Interviewer: The target is DNA primase DnaG from Nanoarchaeum equitans: MAKFAPVQYKYIIKAEFEIDGIVDREDIIGAIFGQTEGLLGMELDLRELQKQGKLGRIEVEYKRVGNKTIGTITIPTSLKAVETSLIAAAIETVDRVGPAKARFRVKEIVDVRSSKREYIRNRAKELFVQLLSKTAPDIEELRRELEEAYYSKQLIEYGEEKLPAGPLVEKSDEIILVEGRADVVNLVKHGILNVLGMNGINIPKSVVELSKRKKVTLFIDGDRGGELVLRNLLAAGADIDYVAVAPPGREVEELTNKEILKALKSKIPLEQYIKNLRISINNDENKEKYKELLSKVFDTKKAIVFDEQFNIIDEKPLEEIDKLPSAYGIAIDKILDNETYAKIKGKYQLILALDSNVNAQERVITLKDIQ

The starting nanobody, numbered sequentially along its chain, is: EVQLVESGGGVVQPGGSLRLSCAASGFSFSSYYLYWYRQAAGIERELIASISRGGETNYVDSVKGRFTISRDNSENTMYLQMNSLRAEDTGLYYCAAKSYTYGWNPQLYEYWGQGTLVTVSS

Folding the sequences together gives this model.
Amino acid sequence: MAKFAPVQYKYIIKAEFEIDGIVDREDIIGAIFGQTEGLLGMELDLRELQKQGKLGRIEVEYKRVGNKTIGTITIPTSLKAVETSLIAAAIETVDRVGPAKARFRVKEIVDVRSSKREYIRNRAKELFVQLLSKTAPDIEELRRELEEAYYSKQLIEYGEEKLPAGPLVEKSDEIILVEGRADVVNLVKHGILNVLGMNGINIPKSVVELSKRKKVTLFIDGDRGGELVLRNLLAAGADIDYVAVAPPGREVEELTNKEILKALKSKIPLEQYIKNLRISINNDENKEKYKELLSKVFDTKKAIVFDEQFNIIDEKPLEEIDKLPSAYGIAIDKILDNETYAKIKGKYQLILALDSNVNAQERVITLKDIQ
Amino acid sequence: EVQLVESGGGVVQPGGSLRLSCAASGFSFSSYYLYWYRQAAGIERELIASISRGGETNYVDSVKGRFTISRDNSENTMYLQMNSLRAEDTGLYYCAAKSYTYGWNPQLYEYWGQGTLVTVSS
Repeated sequence: MAKFAPVQYKYIIKAEFEIDGIVDREDIIGAIFGQTEGLLGMELDLRELQKQGKLGRIEVEYKRVGNKTIGTITIPTSLKAVETSLIAAAIETVDRVGPAKARFRVKEIVDVRSSKREYIRNRAKELFVQLLSKTAPDIEELRRELEEAYYSKQLIEYGEEKLPAGPLVEKSDEIILVEGRADVVNLVKHGILNVLGMNGINIPKSVVELSKRKKVTLFIDGDRGGELVLRNLLAAGADIDYVAVAPPGREVEELTNKEILKALKSKIPLEQYIKNLRISINNDENKEKYKELLSKVFDTKKAIVFDEQFNIIDEKPLEEIDKLPSAYGIAIDKILDNETYAKIKGKYQLILALDSNVNAQERVITLKDIQ
Repeated sequence: EVQLVESGGGVVQPGGSLRLSCAASGFSFSSYYLYWYRQAAGIERELIASISRGGETNYVDSVKGRFTISRDNSENTMYLQMNSLRAEDTGLYYCAAKSYTYGWNPQLYEYWGQGTLVTVSS
């Protein structure tokens, strides 16, 4: 059988489109040909170029989002750069697909030969790591270390705090905010490039400022630590639009590609997330125990410590709160402030208070939370 | 000469079904995208279902799983099968046909029916 000798394309035009309606693939292609007819003269007519083999088959990929069709087109060409650029510009003039309004935007023109060399470089690095994985006992750990080192080089530094970030954080209108560097590396590894980390110490000033300019999705661990991060961000004045949560008991830094995509697809508006937290407290099987304990301390000027069965272990006046033993929880007859929290920090897993002015590490339940 | 005529509207109990039809005269559906719109009292007309020339369908969330749009180009007719009807489905239902021509005189062709009333009441 004779070897296949395909046309050697030099460039690939990649364009994105958004169409205000549901349309057939044939009409997307037809609009490109029909609305560019005559714009560039006879020698650059797209139908004629395709007949001559100088323009490849137009490939269309799309999805339906509500009443919109959103997707991409790919057009290979053997033309020179100038003619390819003219055709790409003409495609951006397409403003209708069938009866629907449309917008086309060229994302890039790919030089086929340059892309091949970059593929070879990247693939060779991957194959080298795989070779090492097959020849040594703990190669999976070594592979993770090499992959981390590789993807860490793709990170940029953002802001005065030199925060770890993906390369698209400044260019994107939408940001995925995560707690630390390991989370950033894992997301970048899986192709999420508009990600910003916080370095884990305090809520960075740059994060708060950025949140007021861009749409922000906070991607948090599936435990109480993740809820604390959100609480701290809101207290610092950050403008968070959406929340994505890792599966229960999982950390963002350890998620697989499928888990990351599922969590991000399932993000919810901040307001709804806060509402769901209130519902979760109301459905807590121990809610009545929380009410009972808070009622016992109310207007007594005392604090009560209790075990996991909600049995009272000890009680003392608020002045002696530092003398209470460590236990599962504590209930106090006051608003939790910084002075009081300093005296009980780390001694309890659960704090019941009348209200709270602090960002405590522990779970805090107030009268407002259990009404 | 060109007309779209809806039929099949009526009064039905919640949970019931109706089948709406839209018949075209004076032109052929085969080159047209077809649509069902709904207008409830005090609300703007809303698109609820669409079907492309090639049969691709789309629905608003409120009717997904309950309504089915279809077309029969040989009969020049479009249908809307409405199941599990709810009180909020009450309204005037319109069919529409739209096509766009390219070339020397590009134009949007757009035809509307007069509507058929659907009442869902207990």

Designer: Every structure and every effect on binding described here comes from computation, not experiment.

Interviewer: Does changing the binder's serine 50 to glutamine, threonine 101 to leucine and tryptophan 104 to phenylalanine weaken binding?

Designer: No, predicted binding is about equivalent. In CDR2, Gln50 rests against target Ile22, which serine only grazes. In CDR3, position 101 stays out of steady contact and Phe104 just brushes target Gly38. The starting sequence remains the template, the best design so far.

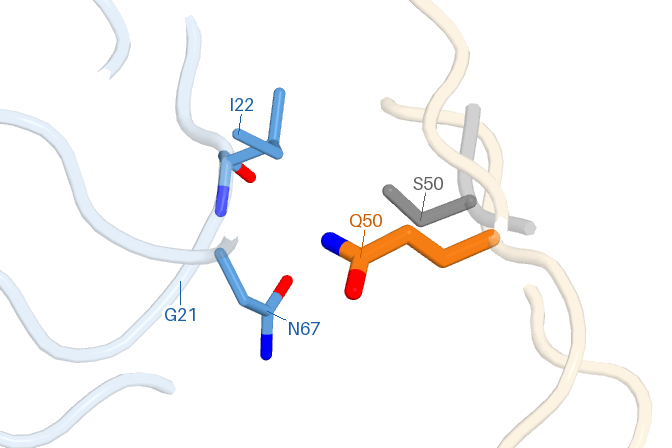
Serine 50 to glutamine, with the old side chain gray, the new one orange, and target Gly21, Ile22 and Asn67 blue. The close-ups each come from a single predicted structure, whose polar contacts are dashed; a bond that most other predictions lack is treated as absent in the text.

Interviewer: Does tyrosine 33 to lysine, with tyrosine 100 to glutamine, strengthen binding?

Designer: No, predicted binding weakens greatly. In the template, CDR1's Tyr33 lies against target Val23, Asp27 and Pro99 and hydrogen-bonds to Asp27 and the Asp24 backbone. CDR3's Tyr100 covers target Arg96 and Gly98. The mutant cannot be placed reliably, suggesting that at least one tyrosine matters.

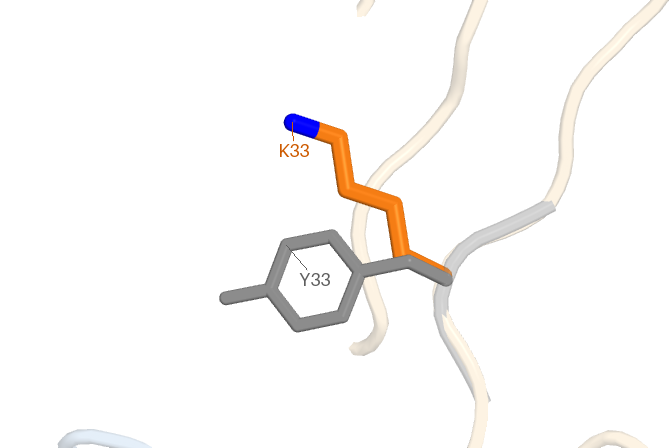
Tyrosine 33 to lysine, with the old binder laid onto the new pose.

Interviewer: Predict the consequence of tyrosine 32 to asparagine and tryptophan 104 to lysine.

Designer: Slightly stronger engagement is expected, and this mutant becomes the template. Neither position holds a steady target contact before or after, so contacts don't explain the gain.

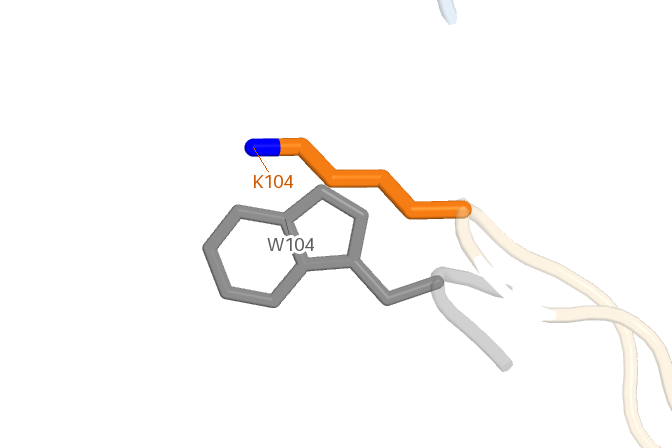
Tryptophan 104 to lysine, with no target residue near enough to draw.

Interviewer: Were the binder to carry asparagine 32 to tyrosine and lysine 104 to arginine, how would it fare?

Designer: Likely on par with the template, which stays. Both positions still lack a lasting target contact, and arginine preserves the positive charge.

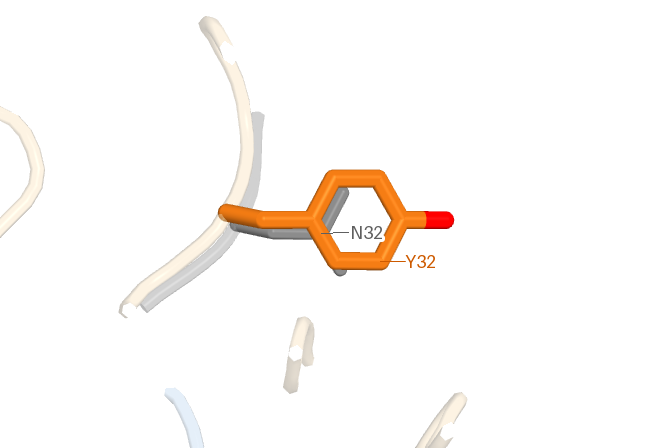
Asparagine 32 to tyrosine, with no target residue near enough to draw.

Interviewer: Better, worse or tie: lysine 98 to tryptophan with leucine 108 to isoleucine?

Designer: Far worse, by prediction. Both original CDR3 residues lean on target Pro99, and the mutant has no dependable binding pose. A bulky ring or a differently branched side chain may fit poorly there, but I can't separate the two.

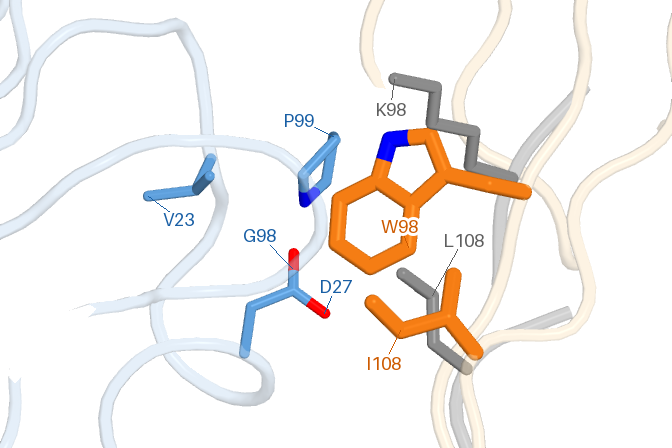
Lysine 98 to tryptophan and leucine 108 to isoleucine near target Val23, Asp27, Gly98 and Pro99, with the old binder laid onto the new pose.

Interviewer: I wonder whether asparagine 32 to tyrosine with leucine 108 to tryptophan makes a weaker binder.

Designer: Yes, it is predicted to be weaker. Trp108 keeps leucine's contact with target Pro99 and also reaches Arg96, so lost contact isn't the explanation. Since Tyr32 appears harmless earlier, I suspect the large ring is awkward here.

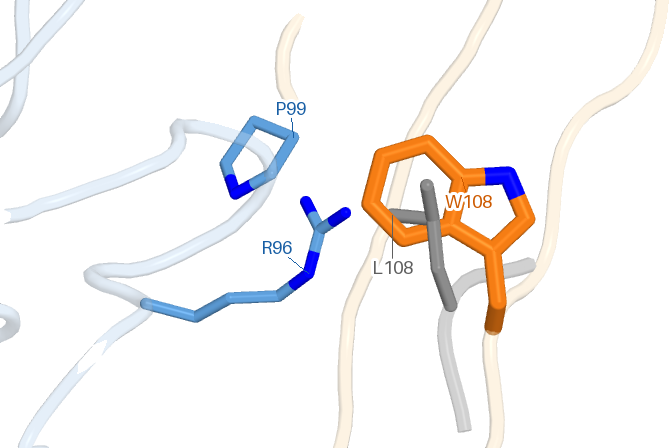
Leucine 108 to tryptophan beside target Arg96 and Pro99.

Interviewer: Does asparagine 32 to tyrosine with serine 50 to methionine bring stronger binding?

Designer: No, computed binding roughly matches the template's. Serine skims target Ile22 and Asn67, whereas methionine settles against Ile22. Meanwhile, binder Glu56 loses its salt bridge to target Arg64, perhaps offsetting that packing. Neither mutation is kept.

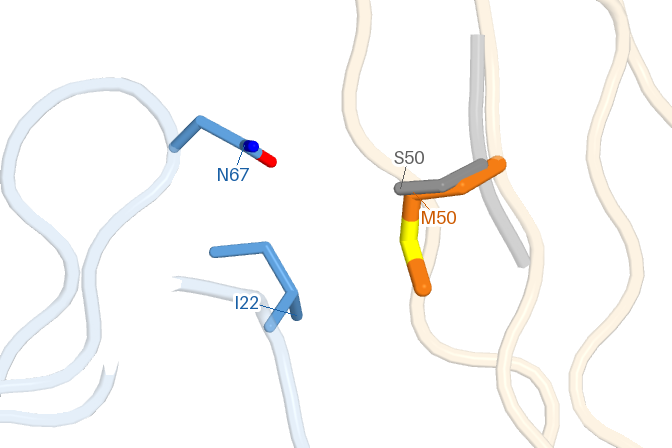
Serine 50 to methionine beside target Ile22 and Asn67.

Interviewer: What do you predict for asparagine 32 to tyrosine with threonine 57 to glutamate?

Designer: Essentially no change in modelled engagement, so the template stands. Neither side chain at CDR2 position 57 steadily meets the target. Neighbouring Asn58 loses its hydrogen bond to target Asn67, apparently at little cost.

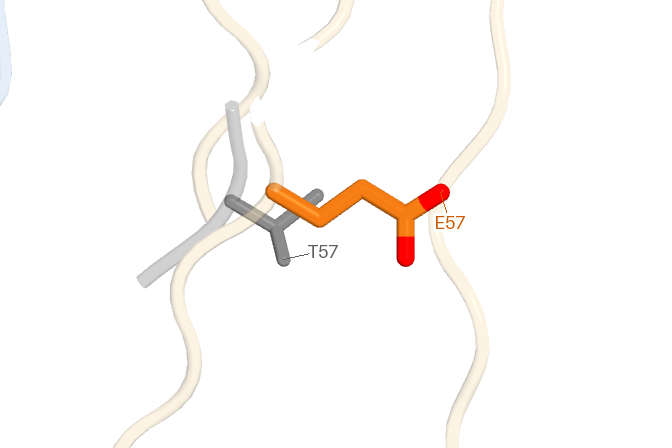
Threonine 57 to glutamate, with no target residue near enough to draw.

Interviewer: How would the binder fare with asparagine 32 to tyrosine and glycine 54 to serine?

Designer: Likely slightly better, and both mutations enter the template. In CDR2, Ser54 keeps glycine's backbone hydrogen bond to target Asp24 and also bonds to it through its hydroxyl. A hydroxyl suits a carboxylate, which may explain the gain, though the pose also shifts.

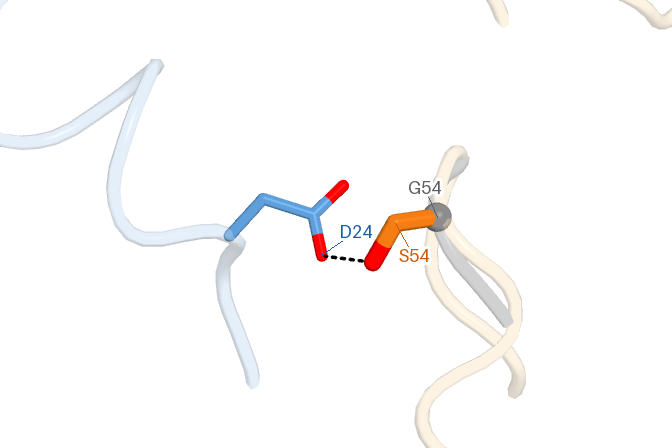
Glycine 54 to serine beside target Asp24, with the old binder laid onto the new pose.

Interviewer: Tag serine 50 to glutamine with serine 54 to glycine: better, worse or tie.

Designer: Slightly worse, as computed. The binder repositions, and Gln50 packs against target Ile22 and hydrogen-bonds to Asn67, but Gly54 gives up the hydroxyl bond to target Asp24. That loss seems to outweigh the new contacts.

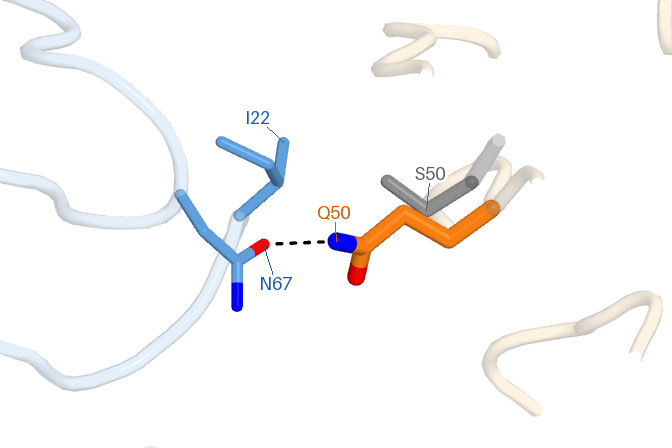
Serine 50 to glutamine beside target Ile22 and Asn67.

Interviewer: Might serine 52 to threonine, asparagine 58 to tyrosine and alanine 97 to arginine make a weaker binder?

Designer: Yes, far weaker in the prediction. In the template's CDR2, Ser52 hydrogen-bonds to target Asp24, while Asn58 touches target Ile22 and bonds to Asn67. Ala97, at the base of CDR3, has no steady target contact. No trustworthy pose emerges for the mutant, so contacts can't identify the cause.

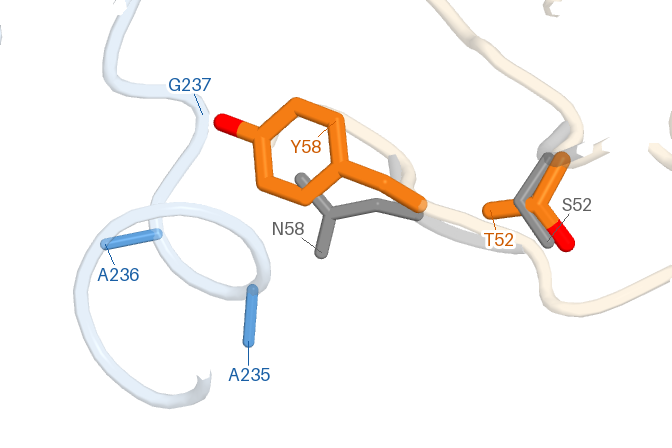
Asparagine 58 to tyrosine and serine 52 to threonine near target Ala235, Ala236 and Gly237, with the old binder laid onto the new pose.

Interviewer: Does serine 54 to glycine with glycine 103 to aspartate give stronger binding than the template's?

Designer: No, modelled binding weakens. The hydroxyl bond to target Asp24 disappears again, CDR3 position 103 loses its light touch on target Gly34, and the pose moves. The drop exceeds that of the previous mutant restoring Gly54, so the loop may prefer a small, flexible glycine at 103.

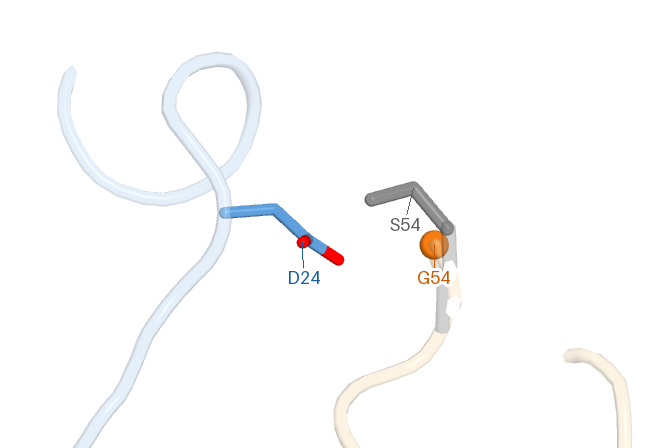
Serine 54 to glycine beside target Asp24.

Interviewer: Predict the effect of serine 28 to threonine, serine 50 to methionine, serine 52 to threonine and asparagine 58 to tyrosine.

Designer: Stronger engagement is expected, making this the template. In a shifted pose, Thr52 keeps the hydrogen bond to target Asp24 and, with its extra methyl group, nestles against Ile22, Val23 and Asp24. Tyr58 trades the hydrogen bond to target Asn67 for broader packing across Ile22, Gly66 and Asn67. Met50 also meets target Ile22, while CDR1's Thr28 makes no steady contact.

The added packing plausibly helps, though no mutation is isolated. Thr52 and Tyr58 also appear in the mutant containing Arg97, which makes that arginine the likely problem there.

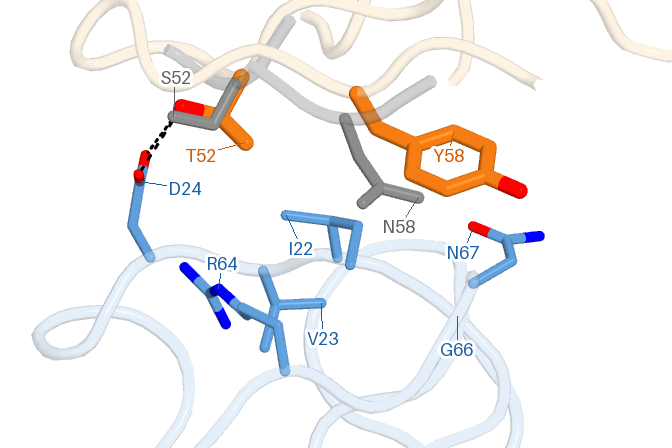
Asparagine 58 to tyrosine and serine 52 to threonine among target Ile22, Val23, Asp24, Arg64, Gly66 and Asn67.

Interviewer: Were it to carry methionine 50 to serine, leucine 108 to glutamate and glutamate 110 to aspartate, how would it compare?

Designer: Likely slightly better, and all three are carried forward. Glu108 exchanges leucine's packing against target Pro99 for a salt bridge with Arg96. Ser50 lets go of target Ile22, and CDR3 position 110 has no stable contact either way. The charge pairing is my best guess for the gain.

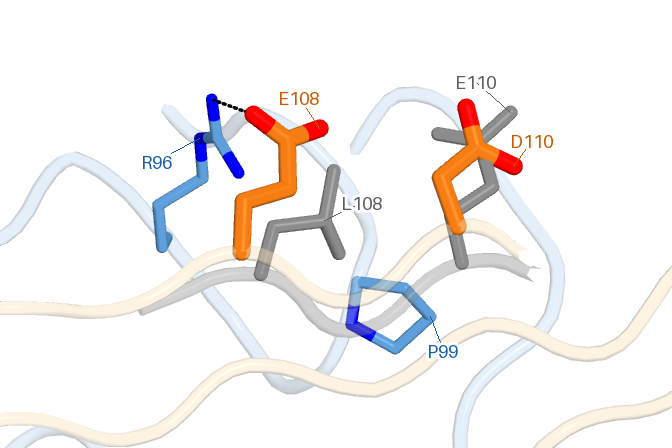
Leucine 108 to glutamate and glutamate 110 to aspartate, with target Arg96 and Pro99.

Interviewer: Better, worse or tie: serine 50 to tyrosine, glutamate 108 to leucine and aspartate 110 to glutamate?

Designer: Slightly worse, by prediction. Tyr50 lies against target Ile22 and Asn67, hydrogen-bonding to Asn67 and the Ile22 backbone. Leu108 returns to target Pro99 at the expense of the Arg96 salt bridge. Again, extra contacts at position 50 don't seem to repay a loss elsewhere.

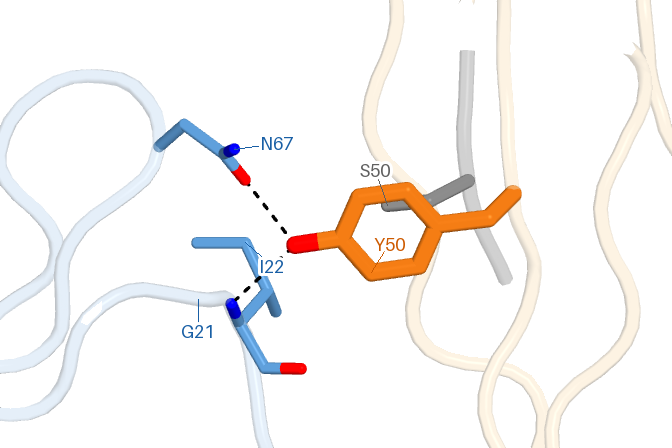
Serine 50 to tyrosine beside target Gly21, Ile22 and Asn67.

Interviewer: Which design is best overall?

Designer: The current template, predicted to bind far better than the start. It differs by Thr28, Thr52, Ser54, Tyr58, Lys104, Glu108 and Asp110: EVQLVESGGGVVQPGGSLRLSCAASGFTFSSYYLYWYRQAAGIERELIASITRSGETYYVDSVKGRFTISRDNSENTMYLQMNSLRAEDTGLYYCAAKSYTYGKNPQEYDYWGQGTLVTVSS

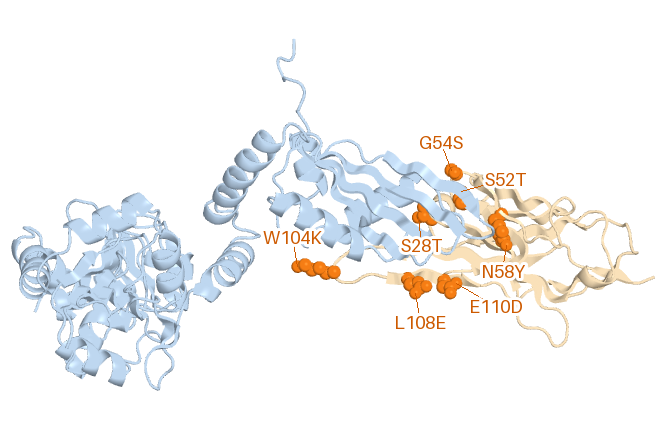
The final complex, with the target pale blue, the binder pale orange, and side chains that differ from the start as orange spheres.

Interviewer: What does this target want from a binder?

Designer: The predictions favor hydrogen-bond donors around target Asp24 and Asp27, supplied by binder Tyr33, Thr52, Arg53 and Ser54. They also favor complementary charges: binder Arg53, Glu56 and Glu108 pair with target Asp27, Arg64 and Arg96, respectively.

Tyrosines provide much of the modelled packing. Binder Tyr58 covers target Ile22, Gly66 and Asn67, while binder Tyr33, Lys98 and Tyr100 gather around the target loop from Arg96 to Pro99. Binder Tyr102, never varied, joins that loop to the target helix at Ala31, Gly34 and Gln35.

The predictions discourage replacing binder Tyr33 and Tyr100 together, and they cast doubt on tryptophan at 98 or 108, arginine at 97 and aspartate at 103, although each comes with other mutations. At binder position 50, larger side chains add contacts without clear predicted benefit, so serine appears sufficient.